Substitutions in a minibinder against a YopX domain protein

The target is a YopX protein domain-containing protein from Flavobacteriaceae.

Target sequence: MKIEDLPFKLGMHFENWEFELEHEDSSETYDMFRYVKGDIKEVLDFEVADIFLYFNLDVLFQVGVYLEKGNLVFKEFQKISNGVFIRGVIEQLSGFIEITYCINGIWREL

Starting binder sequence: MDIIAVLEGKSPEEMARVIIELIDENGPEEARDIIRQIVEENSELVEQFRENLSSRDLIRLALRLRRKIFSQ

A model of the two together, with the target as the first chain:
């Protein structure tokens, strides 16, 4: 499954996943939820460890995907496509691959 | 502070809890310094976390550390 094949489209409303999300954290500017349905097993040929959805006033503006790297090769990347910022990096503490996509100009290092 | 000295003798789970507490009690500059000492300077400690914490707890720790630094 590619990033663009994920069902989490920026601009969608929270009620699309009302029963598939578990609250993880909140700030003054967003609510963060963990996707708990468990139906998405692989992204970019890596096993999914966790998926997080970020909402502002019930509108999805950012998605974070954590992937198990193991001994596989991953090349970090960053791009902007159709107003969407997408980044793939190796998260330094955990060693998981962290894929983030968000509405361009809103993304912050989380 | 010397975070490695503070964590000496603790289990990985206790270390993670202590790190979060110290990050919460300090400002973003000290939090960055604590994270640098762990992530950039102590591969043995990072390896202990990866070996002994669950994937969920490991990701949660990583998210909490990043959020405290960038919560401004």
């Amino acid at each position: 499954m590619k990033i663009e094949d994920l069902p989490f489209k920026l601009g969608m409303h929270f009620e699309n996943w009302e029963f598939e999300l578990e609250h993880e954290d909140s700030s003054e500017t967003y609510d963060m939820f963990r996707y708990v349905k468990g139906d998405i097993k692989e992204v970019l040929d890596f096993e999914v460890a966790d998926i997080f959805l970020y909402f502002n006033l019930d509108v999805l503006f950012q998605v974070g995907v954590y992937l198990e790297k193991g001994n596989l090769v991953f090349k970090e990347f960053q791009k902007i496509s159709n107003g969407v910022f997408i980044r793939g990096v190796i998260e330094q503490l955990s060693g998981f691959i962290e894929i983030t996509y968000c509405i361009n100009g809103i993304w912050r290092e989380l | 502070m010397d975070i490695i000295a503070v964590l000496e003798g603790k289990s990985p789970e206790e270390m993670a809890r202590v790190i979060i507490e110290l990050i919460d009690e300090n400002g973003p500059e000290e939090a960055r310094d604590i994270i640098r000492q762990i992530v950039e300077e102590n591969s043995e400690l990072v390896e202990q976390f990866r070996e002994n914490l669950s994937s969920r707890d490991l990701i949660r720790l990583a998210l909490r550390l990043r959020r405290k630094i960038f919560s401004q």

All structures and effects on binding described here are computed, not measured, and reflect how a predictive model judges the interface.

Mutant 1. The starting binder, the first parent, receives aspartate in place of Phe49, which grazes target Leu93, and phenylalanine in place of Leu58, which rests on target Ser94. The modelled interaction gets much weaker, and no reliable complex emerges. A charge in a hydrophobic position or a ring too bulky for its site could be responsible.

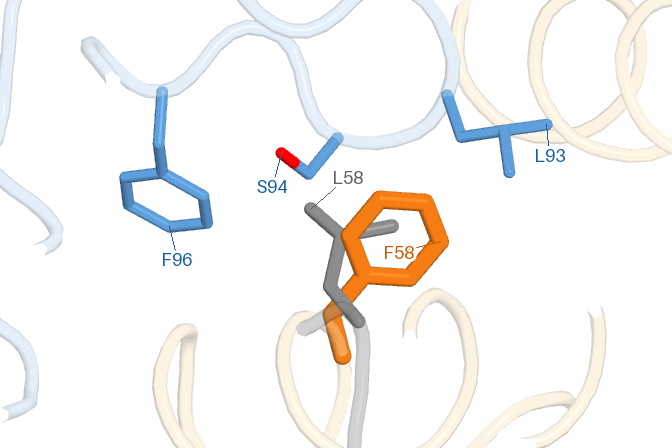
Phenylalanine in place of Leu58 near target Leu93, Ser94 and Phe96, with the old side chain gray, the new one orange and target residues blue. Only one of the repeated predictions is pictured each time, with dashes for its possible hydrogen bonds; the description keeps to bonds found in a majority of the models.

Mutant 2. This mutant has valine in place of Arg50 and tyrosine in place of Leu58. Both original residues lie against target Ser94, and Arg50 also hydrogen-bonds to the target backbone at Gln92, Leu93 and Ser94. It is predicted to bind far more weakly and cannot be placed with confidence. A valine side chain cannot make those hydrogen bonds, although crowding by tyrosine may also contribute.

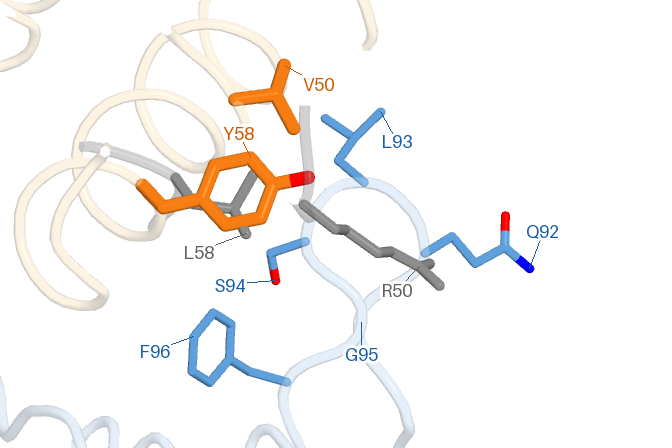
Valine in place of Arg50 and tyrosine in place of Leu58, beside target Gln92 to Phe96.

Mutant 3. Proline is introduced in place of Leu58, which contacts target Ser94, along with lysine in place of Arg60, which forms a salt bridge with target Glu24. The pair underperforms severely in silico, leaving the binding geometry uncertain. Since lysine keeps the charge, proline disrupting the main interface helix is the likelier cause.

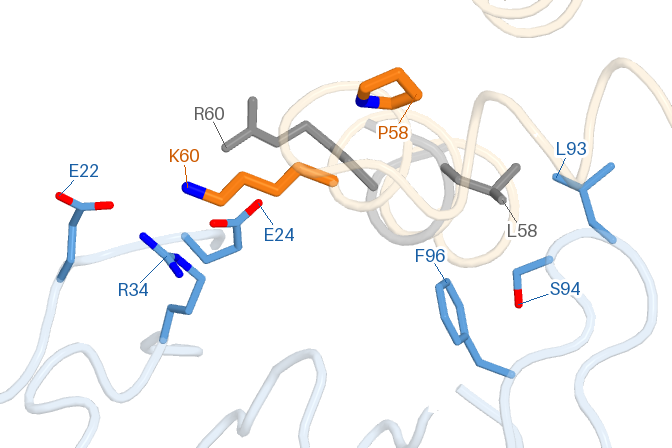
Proline in place of Leu58 and lysine in place of Arg60, overlaid on the parent's pose near target Glu24 and Ser94.

Mutant 4. The only substitution is phenylalanine in place of Ala62, which sits against target Glu91 and Leu93. It is predicted to weaken binding. The ring meets target Leu93 and Ser94, while binder Arg50 and Leu61 lose their packing on that loop. New hydrogen bonds form elsewhere, but apparently do not make up for the disturbed neighbors.

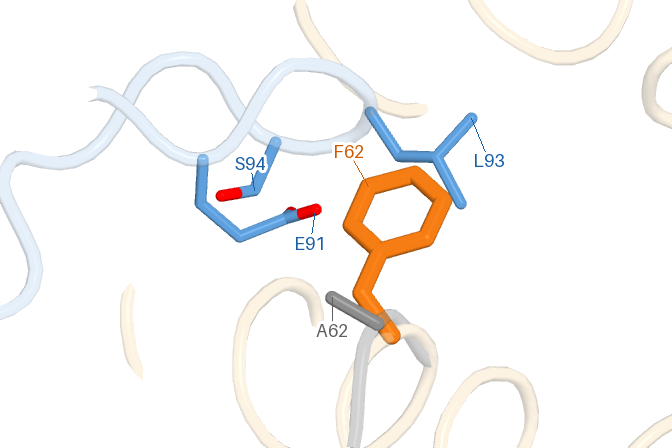
Phenylalanine in place of Ala62, with target Glu91, Leu93 and Ser94.

Mutant 5. The binder carries leucine in place of Arg56, which forms salt bridges with target Glu22 and Glu24 but also presses against the positively charged target Arg34. The modelled interaction gets stronger, and this mutant becomes the parent. Leu56 still lies against target Arg34, suggesting that relief from charge repulsion is worth more than the lost salt bridges.

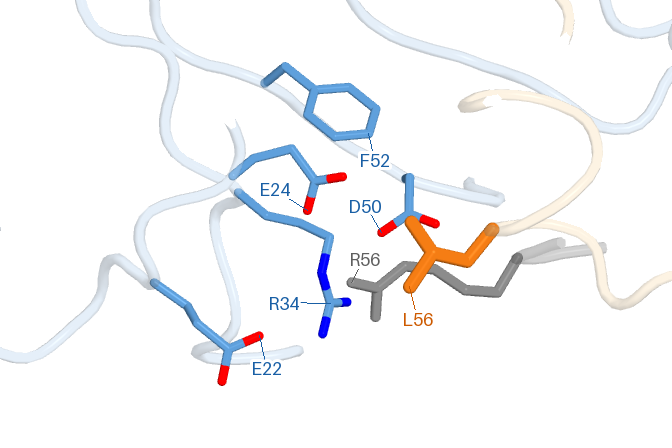
Leucine in place of Arg56, with target Glu22, Glu24 and Arg34.

Mutant 6. The new parent receives phenylalanine in place of Ala62, whose methyl group touches target Glu91 and Leu93. The substitution is expected to hurt. Here the ring settles against target Tyr66, Glu91 and Glu98 and gives up Leu93, perhaps a poor trade of a hydrophobic partner for largely acidic surroundings.

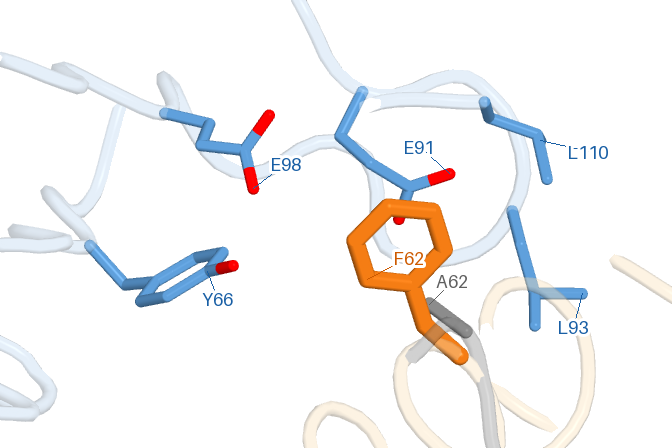
Phenylalanine in place of Ala62, among target Tyr66, Glu91, Leu93 and Glu98.

Mutant 7. This mutant combines alanine in place of Val39, glycine in place of Arg50 and methionine in place of Leu61. In the parent, these residues respectively contact target Gln92, the backbone from Gln92 to Ser94, and Leu93. Predicted binding is much weaker, with no dependable arrangement of the chains. All three substitutions alter the hold on one target loop, and the loss of arginine's hydrogen bonds plausibly contributes.

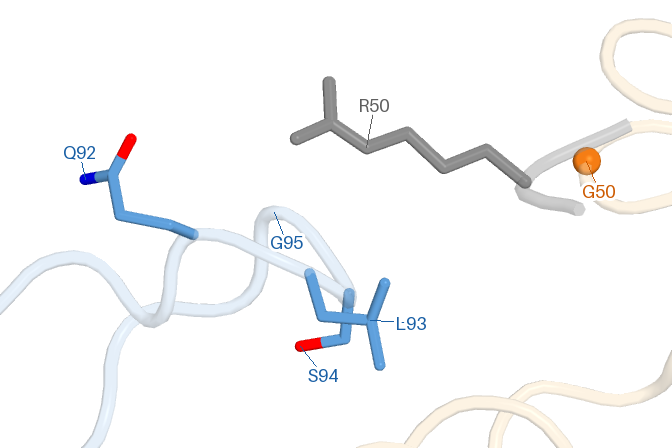
Glycine in place of Arg50, beside target Gln92 to Gly95.

Mutant 8. The substitutions are histidine in place of Arg50, threonine in place of Ser55 and isoleucine in place of Leu56. Arg50 bonds to the target loop backbone, Ser55 touches target Phe96, and Leu56 touches target Arg34. The mutant underperforms by a wide margin in silico and finds no convincing position on the target. Histidine is probably too short to stand in for arginine, and the two β-branched residues may strain the helix.

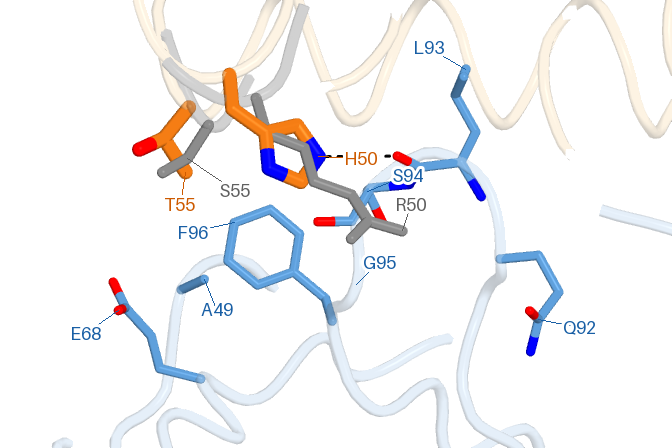
Histidine in place of Arg50 and threonine in place of Ser55, near target Gln92 to Phe96.

Mutant 9. Tyrosine appears in place of Ile35, which has no stable target contact, and proline in place of Ser55, which touches target Phe96. The mutant is predicted to bind far more tightly, and both substitutions are carried forward. Pro55 lies against target Phe96, Tyr35 brushes target Gln92, and Val39 regains contact with target Leu93. Proline near the start of a helix may stiffen it while offering the aromatic ring a nonpolar surface, but its contribution cannot be separated from tyrosine's.

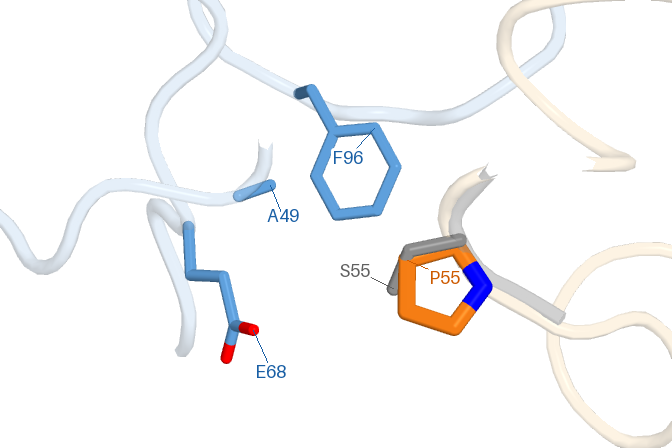
Proline in place of Ser55, with target Ala49, Glu68 and Phe96.

Mutant 10. The binder has threonine in place of Ile38, which skims target Leu93, and phenylalanine in place of Leu61, which rests against the same residue. Together they are predicted to weaken binding. Phe61 keeps its contact, Thr38 makes no lasting one, and binder Arg66 leaves target Glu109. Poorer hydrophobic packing may outweigh a new hydrogen bond from Tyr35 to target Gln92.

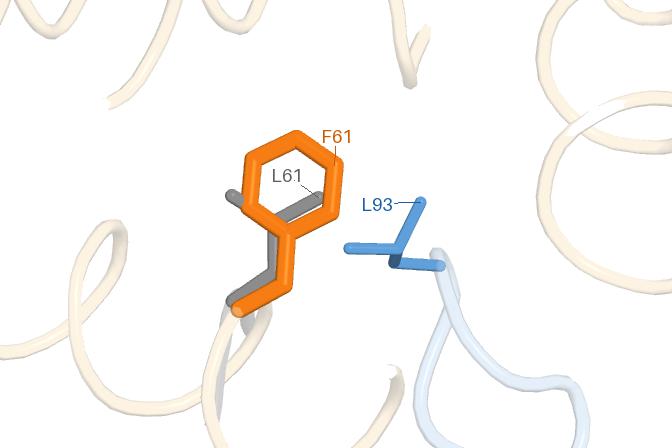
Phenylalanine in place of Leu61, beside target Leu93.

Mutant 11. Alanine in place of Phe49, at the fringe of target Leu93, is paired with methionine in place of Leu56, which contacts target Arg34. The modelled interaction gets far weaker. Met56 keeps that contact and Ala49 loses only a marginal one, so the contacts do not explain the size of the effect. Phe49 may support the binder's own fold.

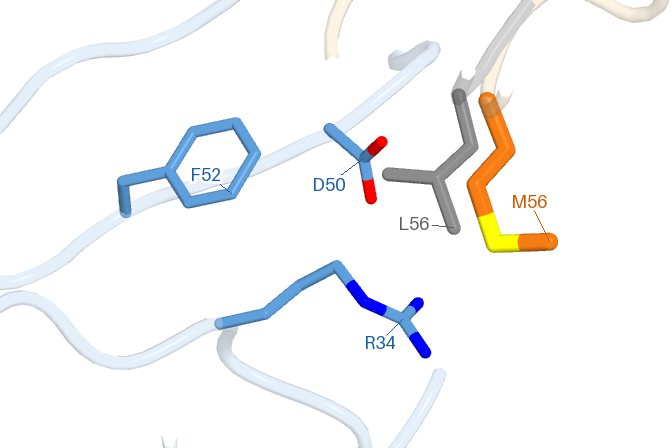
Methionine in place of Leu56, with target Arg34, Asp50 and Phe52.

Mutant 12. This mutant has proline in place of Val46, which lies against target Leu93, and lysine in place of Leu65, which only just reaches it. The combination is expected to hurt greatly, and the complex is no longer well defined. Proline within a helix and a charge beside a hydrophobic patch are both plausible causes.

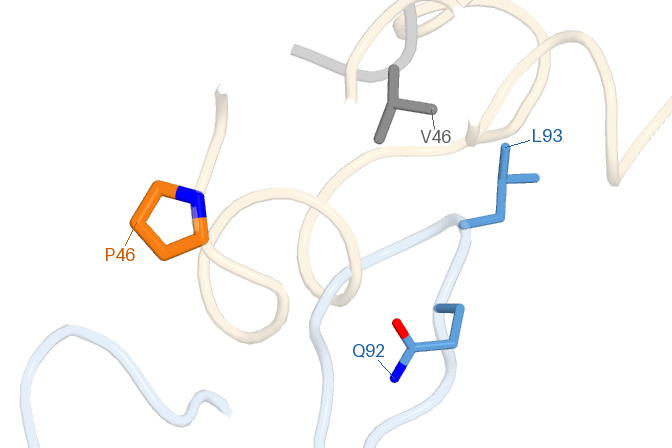
Proline in place of Val46, overlaid on the parent's pose near target Gln92 and Leu93.

Mutant 13. Phenylalanine in place of Ala62, still next to target Glu91 and Leu93, is tested in the parent carrying Tyr35 and Pro55. Predicted binding is essentially unchanged, and the parent is retained. The ring contacts target Glu91, and binder Leu63 gains target Met32 and Phe52, while binder Arg66 loses target Glu109. These shifts may roughly cancel.

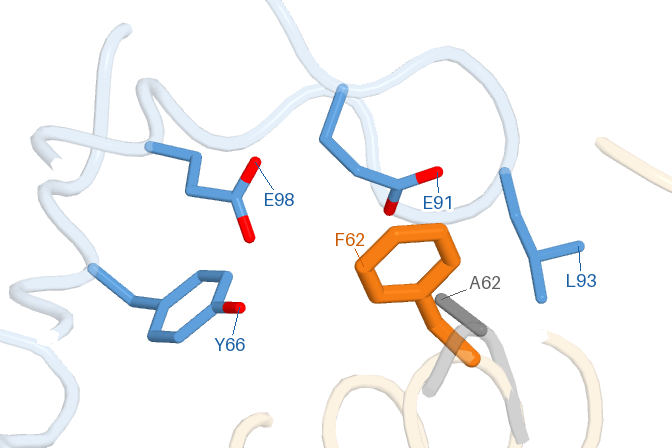
Phenylalanine in place of Ala62, near target Tyr66, Glu91, Leu93 and Glu98.

Mutant 14. Lysine is introduced in place of Arg67, which forms a salt bridge with target Asp25, hydrogen-bonds to the backbone of target Ser26 and touches target Ser27. The mutant performs about as well as the parent in silico and is not carried forward. Lysine preserves the salt bridge and hydrogen bond, so either long, positive side chain seems adequate.

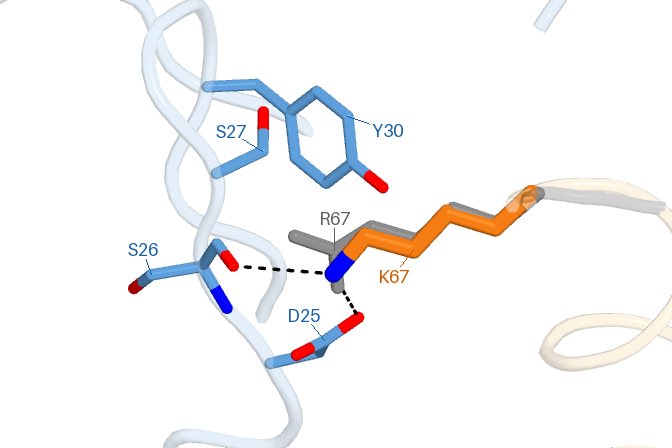
Lysine in place of Arg67, with target Asp25, Ser26 and Ser27.

Mutant 15. The binder receives phenylalanine in place of Pro55, leucine in place of Ile59 and histidine in place of Arg66. Pro55 touches target Phe96, Ile59 sits among target Phe52, Tyr66 and Phe96, and Arg66 pairs with target Glu98 near Arg87 and Glu109. The mutant is predicted to bind much more weakly. Phe55 reaches target Ala49 and Phe96, Leu58 and Leu59 both lose target Phe96, and His66 turns to target Glu91 and Leu110. The larger ring may displace its neighbors, though the lost salt bridge could also matter.

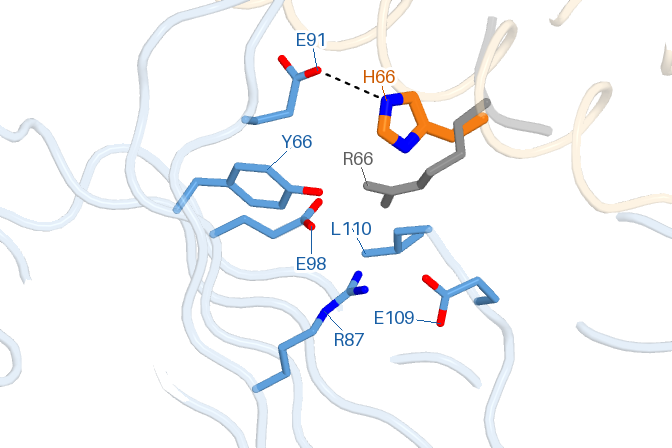
Histidine in place of Arg66, with target Arg87, Glu91, Glu98 and Leu110.

Mutant 16. This mutant combines aspartate in place of Glu44, phenylalanine in place of Ala62 and leucine in place of Phe70. Glu44 has no persistent target contact, Ala62 touches target Glu91 and Leu93, and Phe70 touches target Glu109 and Leu110. It outperforms the parent in silico and replaces it. Asp44 stays out of the interface, while Tyr35, Phe62 and Leu70 gather around target Leu110, and the Leu70 backbone hydrogen-bonds to target Arg108. Binder Arg66 leaves both target Glu98 and the like-charged Arg87. Better enclosure of the target's C-terminal tail may explain the gain, which cannot be assigned to one substitution.

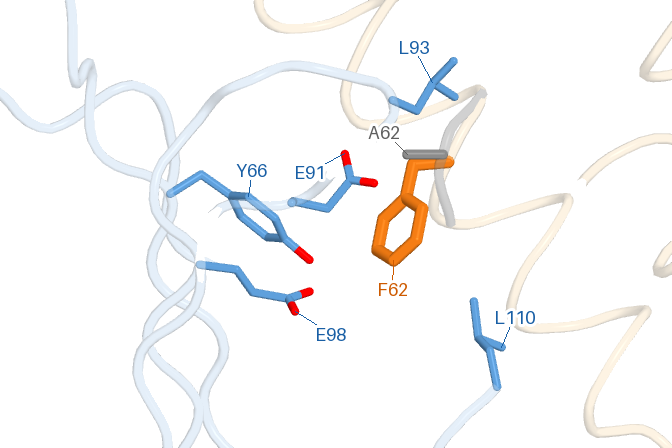
Phenylalanine in place of Ala62, with target Glu91, Leu93 and Leu110.

Mutant 17. The sole substitution is tyrosine in place of Arg50, which hydrogen-bonds to the target backbone from Gln92 to Ser94. The modelled interaction gets weaker. Tyr50 only grazes target Ser94, and although Phe49 and Phe62 now lean on target Leu93, that packing apparently cannot replace the hydrogen bonds.

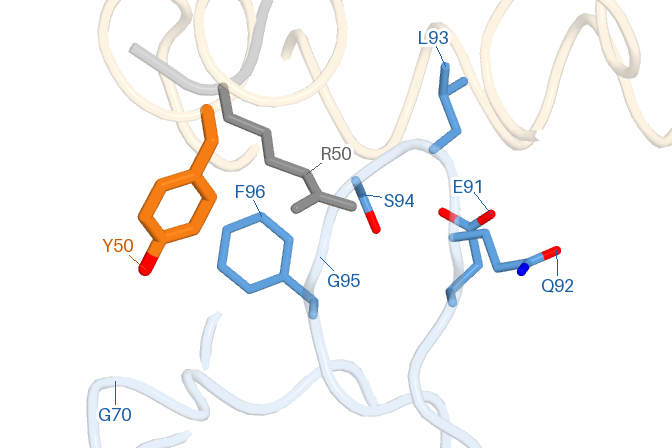
Tyrosine in place of Arg50, beside target Gln92, Leu93 and Ser94.

The best design is mutant 16, which is predicted to bind far more tightly than the starting binder. It carries Tyr35, Asp44, Pro55, Leu56, Phe62 and Leu70.

Final binder sequence: MDIIAVLEGKSPEEMARVIIELIDENGPEEARDIYRQIVEENSDLVEQFRENLSPLDLIRLFLRLRRKILSQ

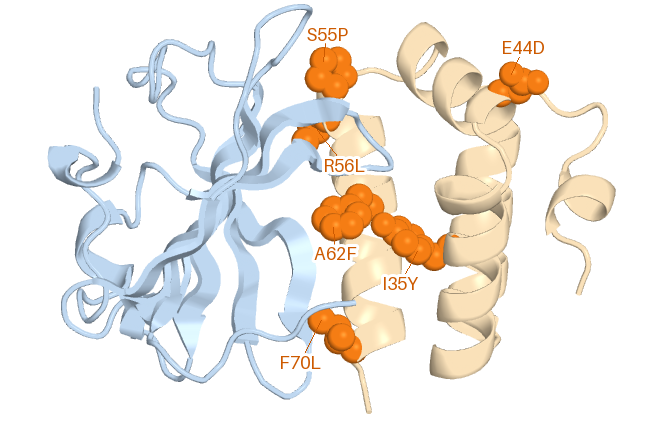
The final complex, with the target pale blue, the binder pale orange and side chains that differ from the start as orange spheres.

The predictions favor a binder that holds the target loop from Gln92 to Ser94, with arginine at position 50 bonding to its backbone and nonpolar Val39, Leu58 and Leu61 packed around it. Along the main helix, the favored design sets Pro55, Ile59 and Leu63 against the hydrophobic surface of target Met32, Phe52, Tyr66 and Phe96. Leucine is preferred to arginine at binder position 56, opposite target Arg34. Positive charge fits instead at position 60, facing target Glu24, and at position 67, where arginine or lysine pairs with target Asp25. Binder Tyr35, Phe62 and Leu70 surround target Leu110, but the ring at position 62 depends on context: added alone, it is predicted to be harmful or neutral.

The predictions argue against replacing binder Arg50. Less certainly, because these substitutions occur only in combinations, they also disfavor aromatic residues at binder position 58, proline at 46 or 58, and small or polar residues at the peripheral hydrophobic positions 38, 49 and 65.